Scientist: The target is a GNAT family acetyltransferase from Streptococcus: MEIIRTNVLTDEELLAANVLIKVVQAFDQTHRTPYLSNQLNFDVDMPAFFLGYDEGKLVALLTVYADCQEAELAILVHPNHRRKGYAKALWREFDEIRRDYQLRPIIMTEKCFFRQKS

The starting minibinder is: NFFFDPFSSGFDFRLPPTDDSVSLEGSGSDSLSSSEQEELERLLSVIFLSDDSEEVEKKYEELKEFLKKISEFTGFKGLLNLAEQFV

Co-folded model of the target and the binder:
Amino acid sequence: MEIIRTNVLTDEELLAANVLIKVVQAFDQTHRTPYLSNQLNFDVDMPAFFLGYDEGKLVALLTVYADCQEAELAILVHPNHRRKGYAKALWREFDEIRRDYQLRPIIMTEKCFFRQKS
Amino acid sequence: NFFFDPFSSGFDFRLPPTDDSVSLEGSGSDSLSSSEQEELERLLSVIFLSDDSEEVEKKYEELKEFLKKISEFTGFKGLLNLAEQFV
């Protein structure tokens, strides 16, 4: 998996990220949407987006929302590309940025109900 | 359901390297004893921190069994989805 880190998403990256988000939300039956803009981050030059590519396809995404040093993270891996260490790879890339910017990362989990059994 | 809030007080889930433990708050049937909370934190610490994929897979299976024992999965589905992505 190739990893690109950036402080701002291009239009192409934004489109790919939205596709990945919809696939993950549908598979996991979740509704949380990562924040895909750096405009509210305390440092707009900070790398806030970590994009994982497998053969040119965006398959993993880590986003950082940090209006202060407490950083809210979203981590998404395409359902067909899980169990390959991709989330951990993005986390390791983020950890370098976390140290440089002295971030305290926070991940919130979505509370879900088992109403989706068919 | 939780909505995204940068200053949320619903679950205070911290990942290394800022915190060596994971804290989980619940109410009613979601409340954890001290020993249950310690076990959850131990399992999650291995899943998030270990570079040994076999160890991570084993601890993820243990996490699934642990959560079945202490809950009906209604309060922990998001946690399982997150942990699965680190397997």
């Amino acid at each position: 998996m190739e990893i690109i880190r950036t402080n701002v998403l291009t239009d192409e990256e934004l489109l790919a990220a939205n596709v990945l988000i919809k696939v993950v939300q549908a598979f996991d039956q979740t509704h949380r949407t990562p924040y895909l803009s750096n405009q509210l981050n305390f440092d707009v030059d900070m790398p806030a987006f970590f994009l994982g590519y497998d053969e040119g396809k965006l398959v993993a995404l880590l986003t950082v929302y940090a209006d202060c040093q407490e950083a809210e993270l979203a981590i998404l891996v395409h359902p067909n590309h899980r169990r390959k260490g991709y989330a951990k790879a993005l986390w390791r890339e983020f950890d370098e940025i976390r140290r440089d910017y002295q971030l305290r990362p926070i991940i919130m989990t979505e509370k879900c109900f088992f109403r989706q059994k068919s | 359901n939780f909505f995204f809030d940068p200053f949320s007080s619903g679950f205070d889930f911290r990942l290394p390297p800022t915190d060596d433990s994971v804290s989980l708050e619940g109410s009613g049937s979601d409340s954890l004893s001290s020993s249950e909370q310690e076990e959850l934190e131990r399992l999650l610490s291995v899943i998030f921190l270990s570079d040994d994929s076999e160890e991570v897979e084993k601890k993820y299976e243990e996490l699934k069994e642990f959560l079945k024992k202490i809950s009906e999965f209604t309060g922990f589905k998001g946690l399982l989805n997150l942990a699965e992505q680190f397997v």

All structures and binding changes here are computational predictions rather than observations.

What happens with binder Leu15 to Tyr and Val87 to Gln?

Colleague: That mutant ranks worse. Leu15 rests against the target's Trp91 and Ile107, and Val87 against its Arg83, but the mutant cannot be placed reliably. Both mutations add size and polarity, which may disturb that packing.

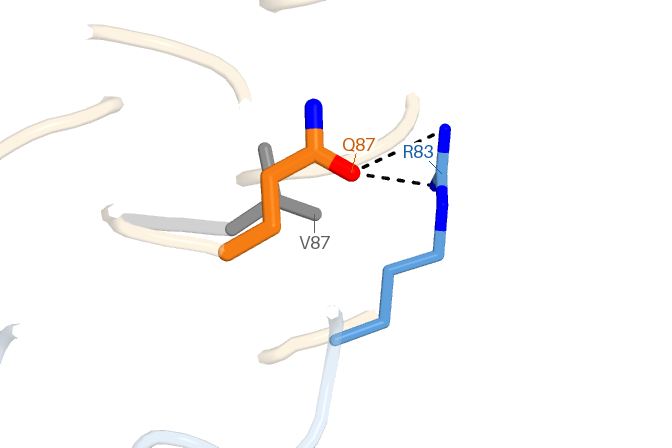
Val87 to Gln beside target Arg83, with the old side chain gray, the new one orange and the target's residues blue. Dashes in these pictures mark polar contacts in a single prediction; some don't hold up in repeat predictions, and the text doesn't count them.

Scientist: And Phe13 to Met with Gln85 to Met?

Colleague: A predicted gain, making this the template, the design that later mutations build on. Position 13 goes from marginal contact to nothing steady. In the third helix, Met85 keeps glutamine's packing on target Leu76 and Arg82, and packs against Val77, where glutamine made a hydrogen bond. Its backbone also bonds to target Ala87. A nonpolar chain plausibly suits this patch, though the binder shifts and neither mutation is isolated.

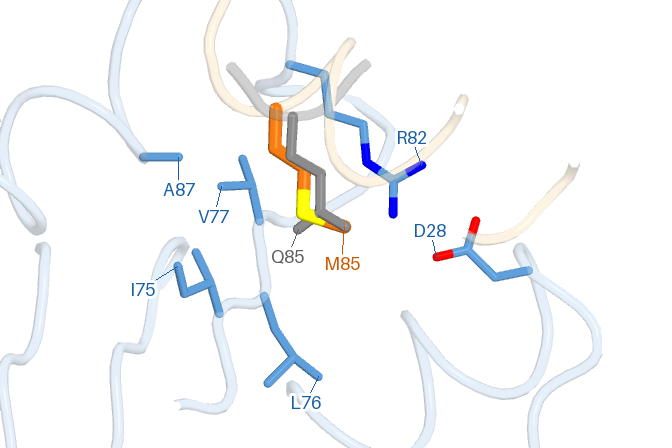
Gln85 to Met among target Leu76, Val77, Arg82 and Ala87.

Scientist: What about Leu24 to Tyr and Leu79 to Arg?

Colleague: A large predicted loss. In the template, Leu24 lies against target Phe114, while Leu79 only grazes target Thr109. The mutant's position is too uncertain to show what replaces those contacts.

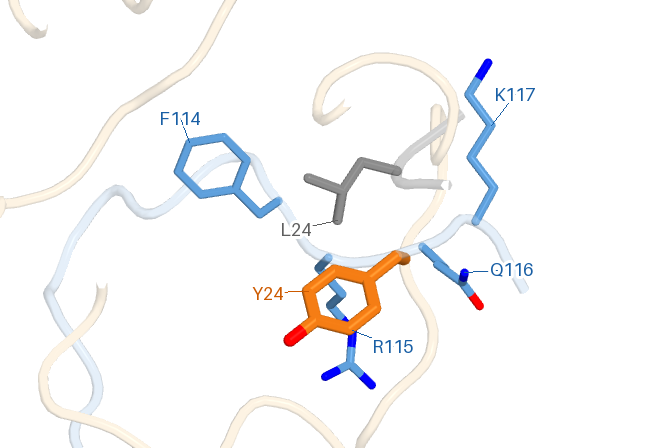
Leu24 to Tyr, laid onto the earlier pose, near target Phe114 and Arg115.

Scientist: Phe76 to Met, together with Leu79 to Lys?

Colleague: This ranks far worse, with no dependable binding arrangement. It removes a ring that packs against target Phe114 and again puts a charge at binder position 79. Either could be responsible.

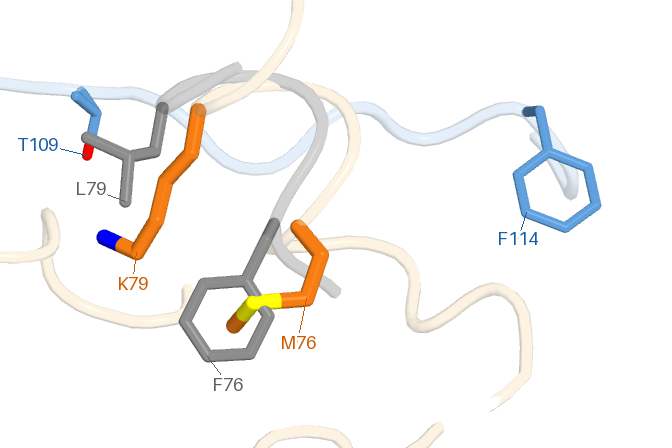
Phe76 to Met and Leu79 to Lys, with target Thr109 and Phe114.

Scientist: How do Phe11 to Val and Asp12 to Glu fare?

Colleague: About level, so the template stays. Valine gives up Phe11's contact with target Trp91, but the binder moves and its Phe7 takes over, perhaps compensating. Neither acid at position 12 holds a steady contact.

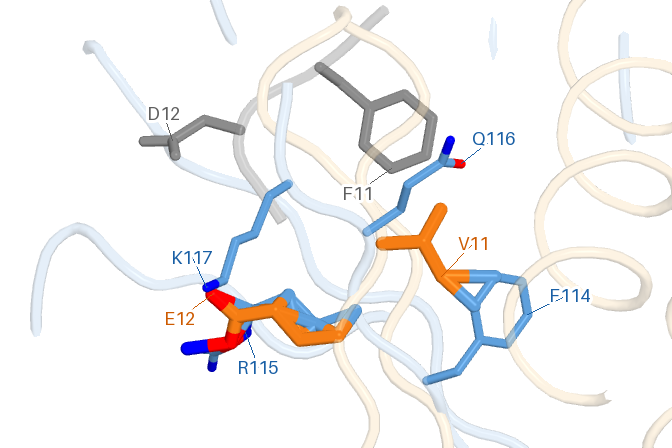
Phe11 to Val and Asp12 to Glu, with the old binder laid onto the new pose, and target Phe114 through Lys117.

Scientist: Suppose we combine Phe2 to Tyr, Leu32 to Arg and Phe76 to Val?

Colleague: That is expected to hurt. Both phenylalanines lean on target Phe114, while Leu32 has no lasting partner on the target. Losing the ring at 76 might matter, but the mutant's placement is unclear and the effects cannot be separated.

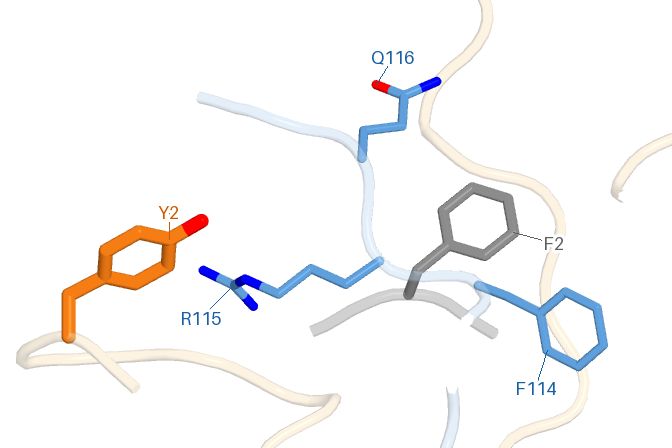
Phe2 to Tyr, laid onto the earlier pose, near target Phe114 and Arg115.

Scientist: What does Ile47 to Val do alone?

Colleague: It ranks better and becomes the template. Either residue, in the first helix, hydrogen-bonds through its backbone to target Lys88. The binder repositions, and its Glu84 gains a salt bridge to target Arg82 and a backbone bond to Arg83. The smaller side chain may help indirectly, by letting the helices settle differently.

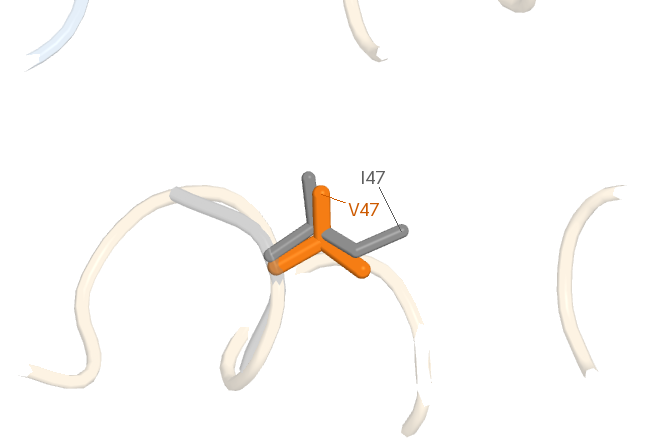
Ile47 to Val, with no target residue close enough to be drawn.

Scientist: And Phe3 to Val, Phe48 to Leu and Leu79 to Gly?

Colleague: Much worse in the ranking, with no trustworthy pose. Phe3 covers target Ile106 and Met108, whereas Phe48 and Leu79 hardly reach the target. All three side chains shrink, and glycine tends to destabilize helices, so the binder's own fold may suffer.

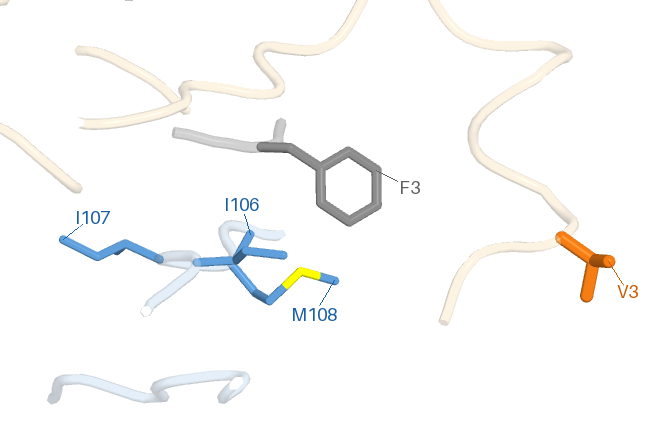
Phe3 to Val, laid onto the earlier pose, beside target Ile106, Ile107 and Met108.

Scientist: What of Asp51 to Thr with Glu84 to Gln?

Colleague: The predicted loss is large. Asp51 forms a salt bridge with target Arg92, and Glu84 with target Arg82. Neutral replacements cannot supply that charge pairing, which may explain why no convincing complex emerges.

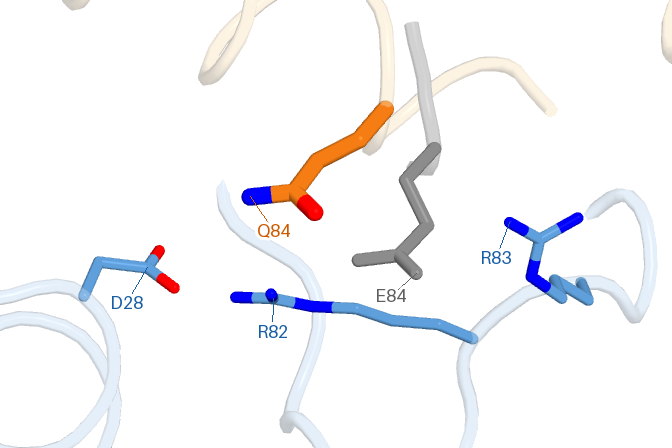
Glu84 to Gln near target Asp28, Arg82 and Arg83.

Scientist: Phe86 to Met, by itself?

Colleague: It ranks worse. The ring, on the third helix, nestles among target Ile75, Ala87, Lys88 and Trp91. Methionine keeps Ala87 and Lys88 but loses Ile75 and Trp91, suggesting that this pocket needs a broad, flat hydrophobic group.

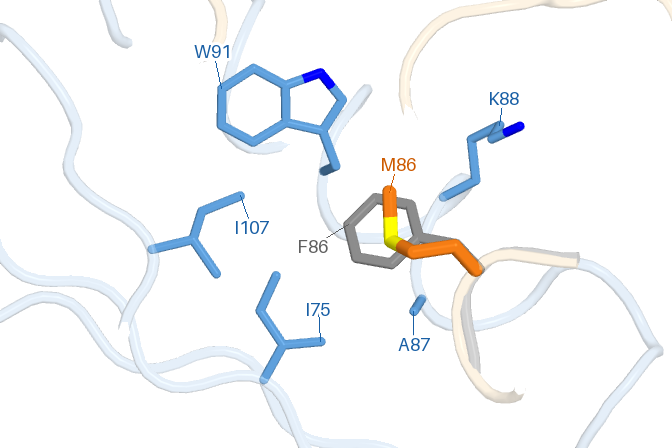
Phe86 to Met among target Ile75, Ala87, Lys88, Trp91 and Ile107.

Scientist: How about Phe2 to Tyr, Phe4 to His and Glu25 to Thr?

Colleague: These are expected to help, and they enter the template. Tyr2 and His4 give up backbone bonds to target Thr109 and Ile107, and only brush Arg115 and Lys111. Thr25 loses glutamate's contact with target Arg115. As the binder shifts, its Phe11 backbone bonds to Thr109 instead. The mutated residues' own contacts do not explain the gain.

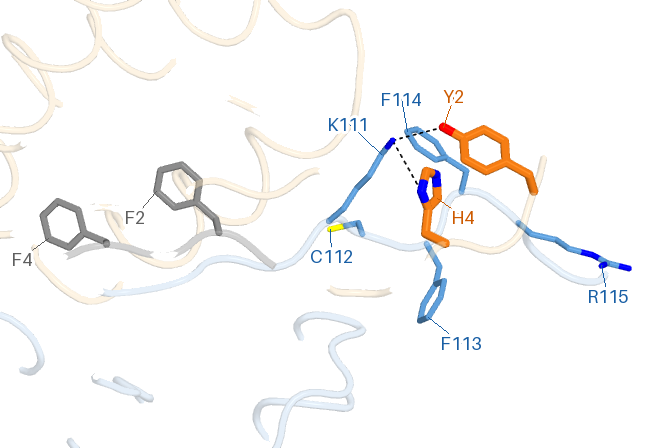
Phe2 to Tyr and Phe4 to His, with the old binder laid onto the new pose, near target Lys111 through Arg115.

Scientist: And Pro6 to Ile with Glu57 to Gln?

Colleague: Essentially no predicted change, so neither is kept. Ile6 loses proline's backbone bond to target Lys111. Gln57 replaces a salt bridge to target Arg83 with a hydrogen bond, so a neutral polar partner may suffice there.

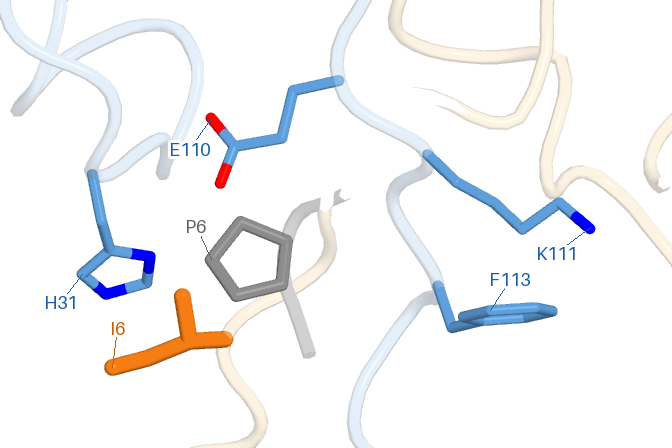
Pro6 to Ile near target His31, Glu110, Lys111 and Phe113.

Scientist: What comes of Leu79 to Tyr and Phe86 to Val?

Colleague: The mutant ranks far worse. Tyr79, like leucine, just skims target Thr109. Val86 reaches only target Lys88, and the displaced binder loses the contact between its Leu15 and target Trp91. An underfilled pocket fits the Met86 result, though Tyr79 may contribute.

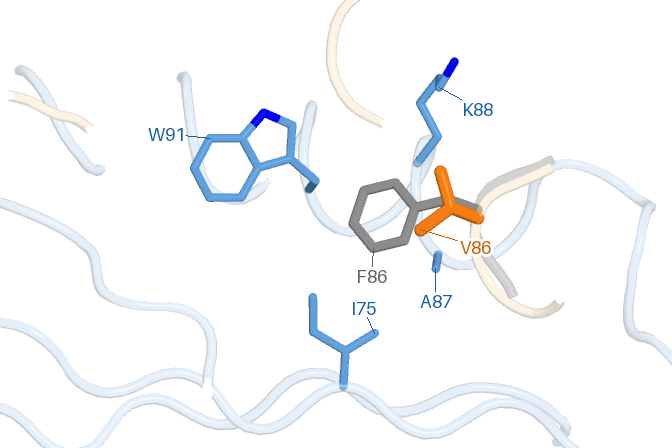
Phe86 to Val among target Ile75, Ala87, Lys88 and Trp91.

Scientist: Pro17 to Phe with Lys77 to Ala?

Colleague: A predicted gain, and both are carried forward. Pro17 scarcely meets target Arg98 and Arg99, whereas Phe17 packs against Trp91 and Ile107 and forms a backbone bond with Pro105. Lys77 rests on target Cys112; Ala77 adds a backbone bond there and contacts Phe113 and Phe114. The ring probably covers hydrophobic surface while alanine allows a closer approach. The binder also shifts, pairing its Asp12 with target Arg32, so the credit cannot be divided.

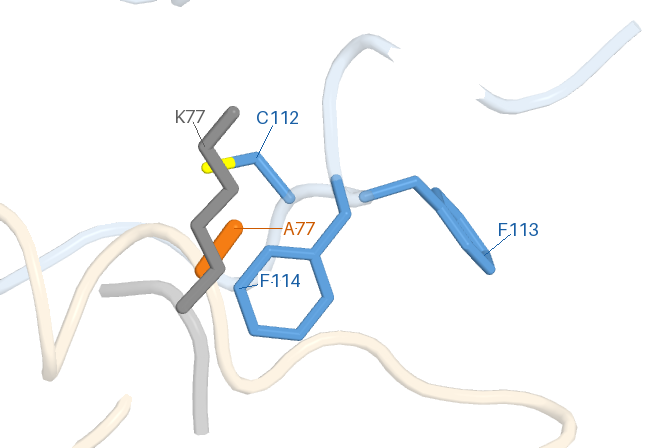
Lys77 to Ala beside target Cys112, Phe113 and Phe114.

Scientist: What about Thr74 to Pro with Phe86 to Met?

Colleague: That is expected to hurt. Pro74 trades slight contact with target Cys112 through Phe114 for packing on Lys111, and binder Gly75 loses its backbone bond to Cys112. Met86 again misses target Ile75 and Trp91, and now Ile107 too, consistent with its effect alone.

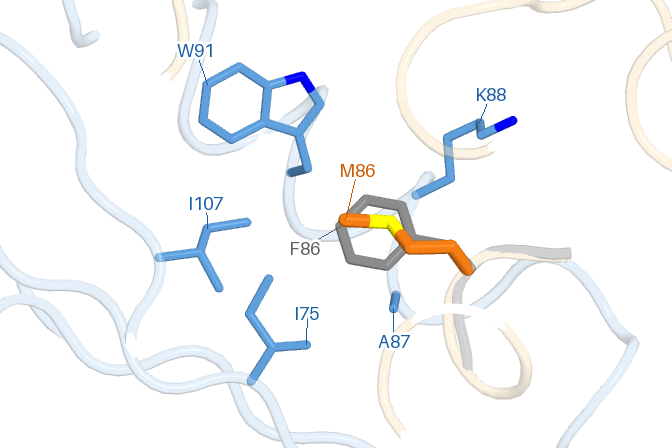
Phe86 to Met with target Ile75, Ala87, Lys88, Trp91 and Ile107.

Scientist: And Ser8 to Pro with Lys69 to Arg?

Colleague: It ranks about the same, leaving the template unchanged. Proline drops serine's hydrogen bond to target Arg32, but binder Asp5 gains a salt bridge there, possibly offsetting the loss. Position 69 has no steady target contact either way.

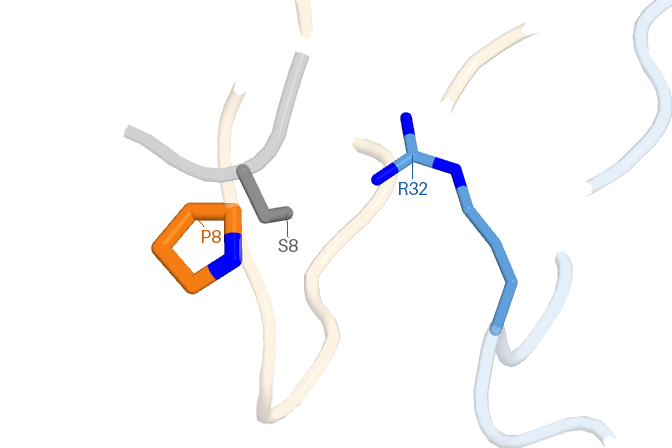
Ser8 to Pro beside target Arg32.

Scientist: Which design is best overall?

Colleague: The template completed by Phe17 and Ala77, which also carries Tyr2, His4, Met13, Thr25, Val47 and Met85. It ranks far better than the start, with a confidently predicted interface: NYFHDPFSSGFDMRLPFTDDSVSLTGSGSDSLSSSEQEELERLLSVVFLSDDSEEVEKKYEELKEFLKKISEFTGFAGLLNLAEMFV

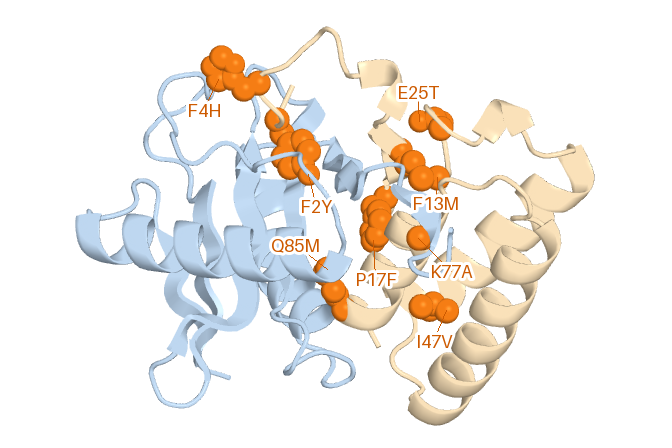
The final complex, with the target pale blue, the binder pale orange and side chains that differ from the start as orange spheres.

Scientist: So what does this target want from a binder?

Colleague: The predictions favor hydrophobic coverage around target Ile75, Trp91 and Ile107, most clearly by binder Phe86, supported by Phe17 and Leu15. They favor backbone pairing from binder Met13 and Leu15 to the target's Ile107 to Thr109 strand, and acids at binder 51 and 84 facing target Arg92 and Arg82. Valine at 47 helps the ranking; nonpolar Met85 and small Ala77 look suitable, although each arrives with another mutation.

The predictions argue against shrinking Phe86 or neutralizing both those acids together. Replacing Leu79 also looks risky: it hardly touches the target, yet every mutant that changes it ranks far worse, always alongside other mutations, so a role in supporting the binder's fold remains an inference.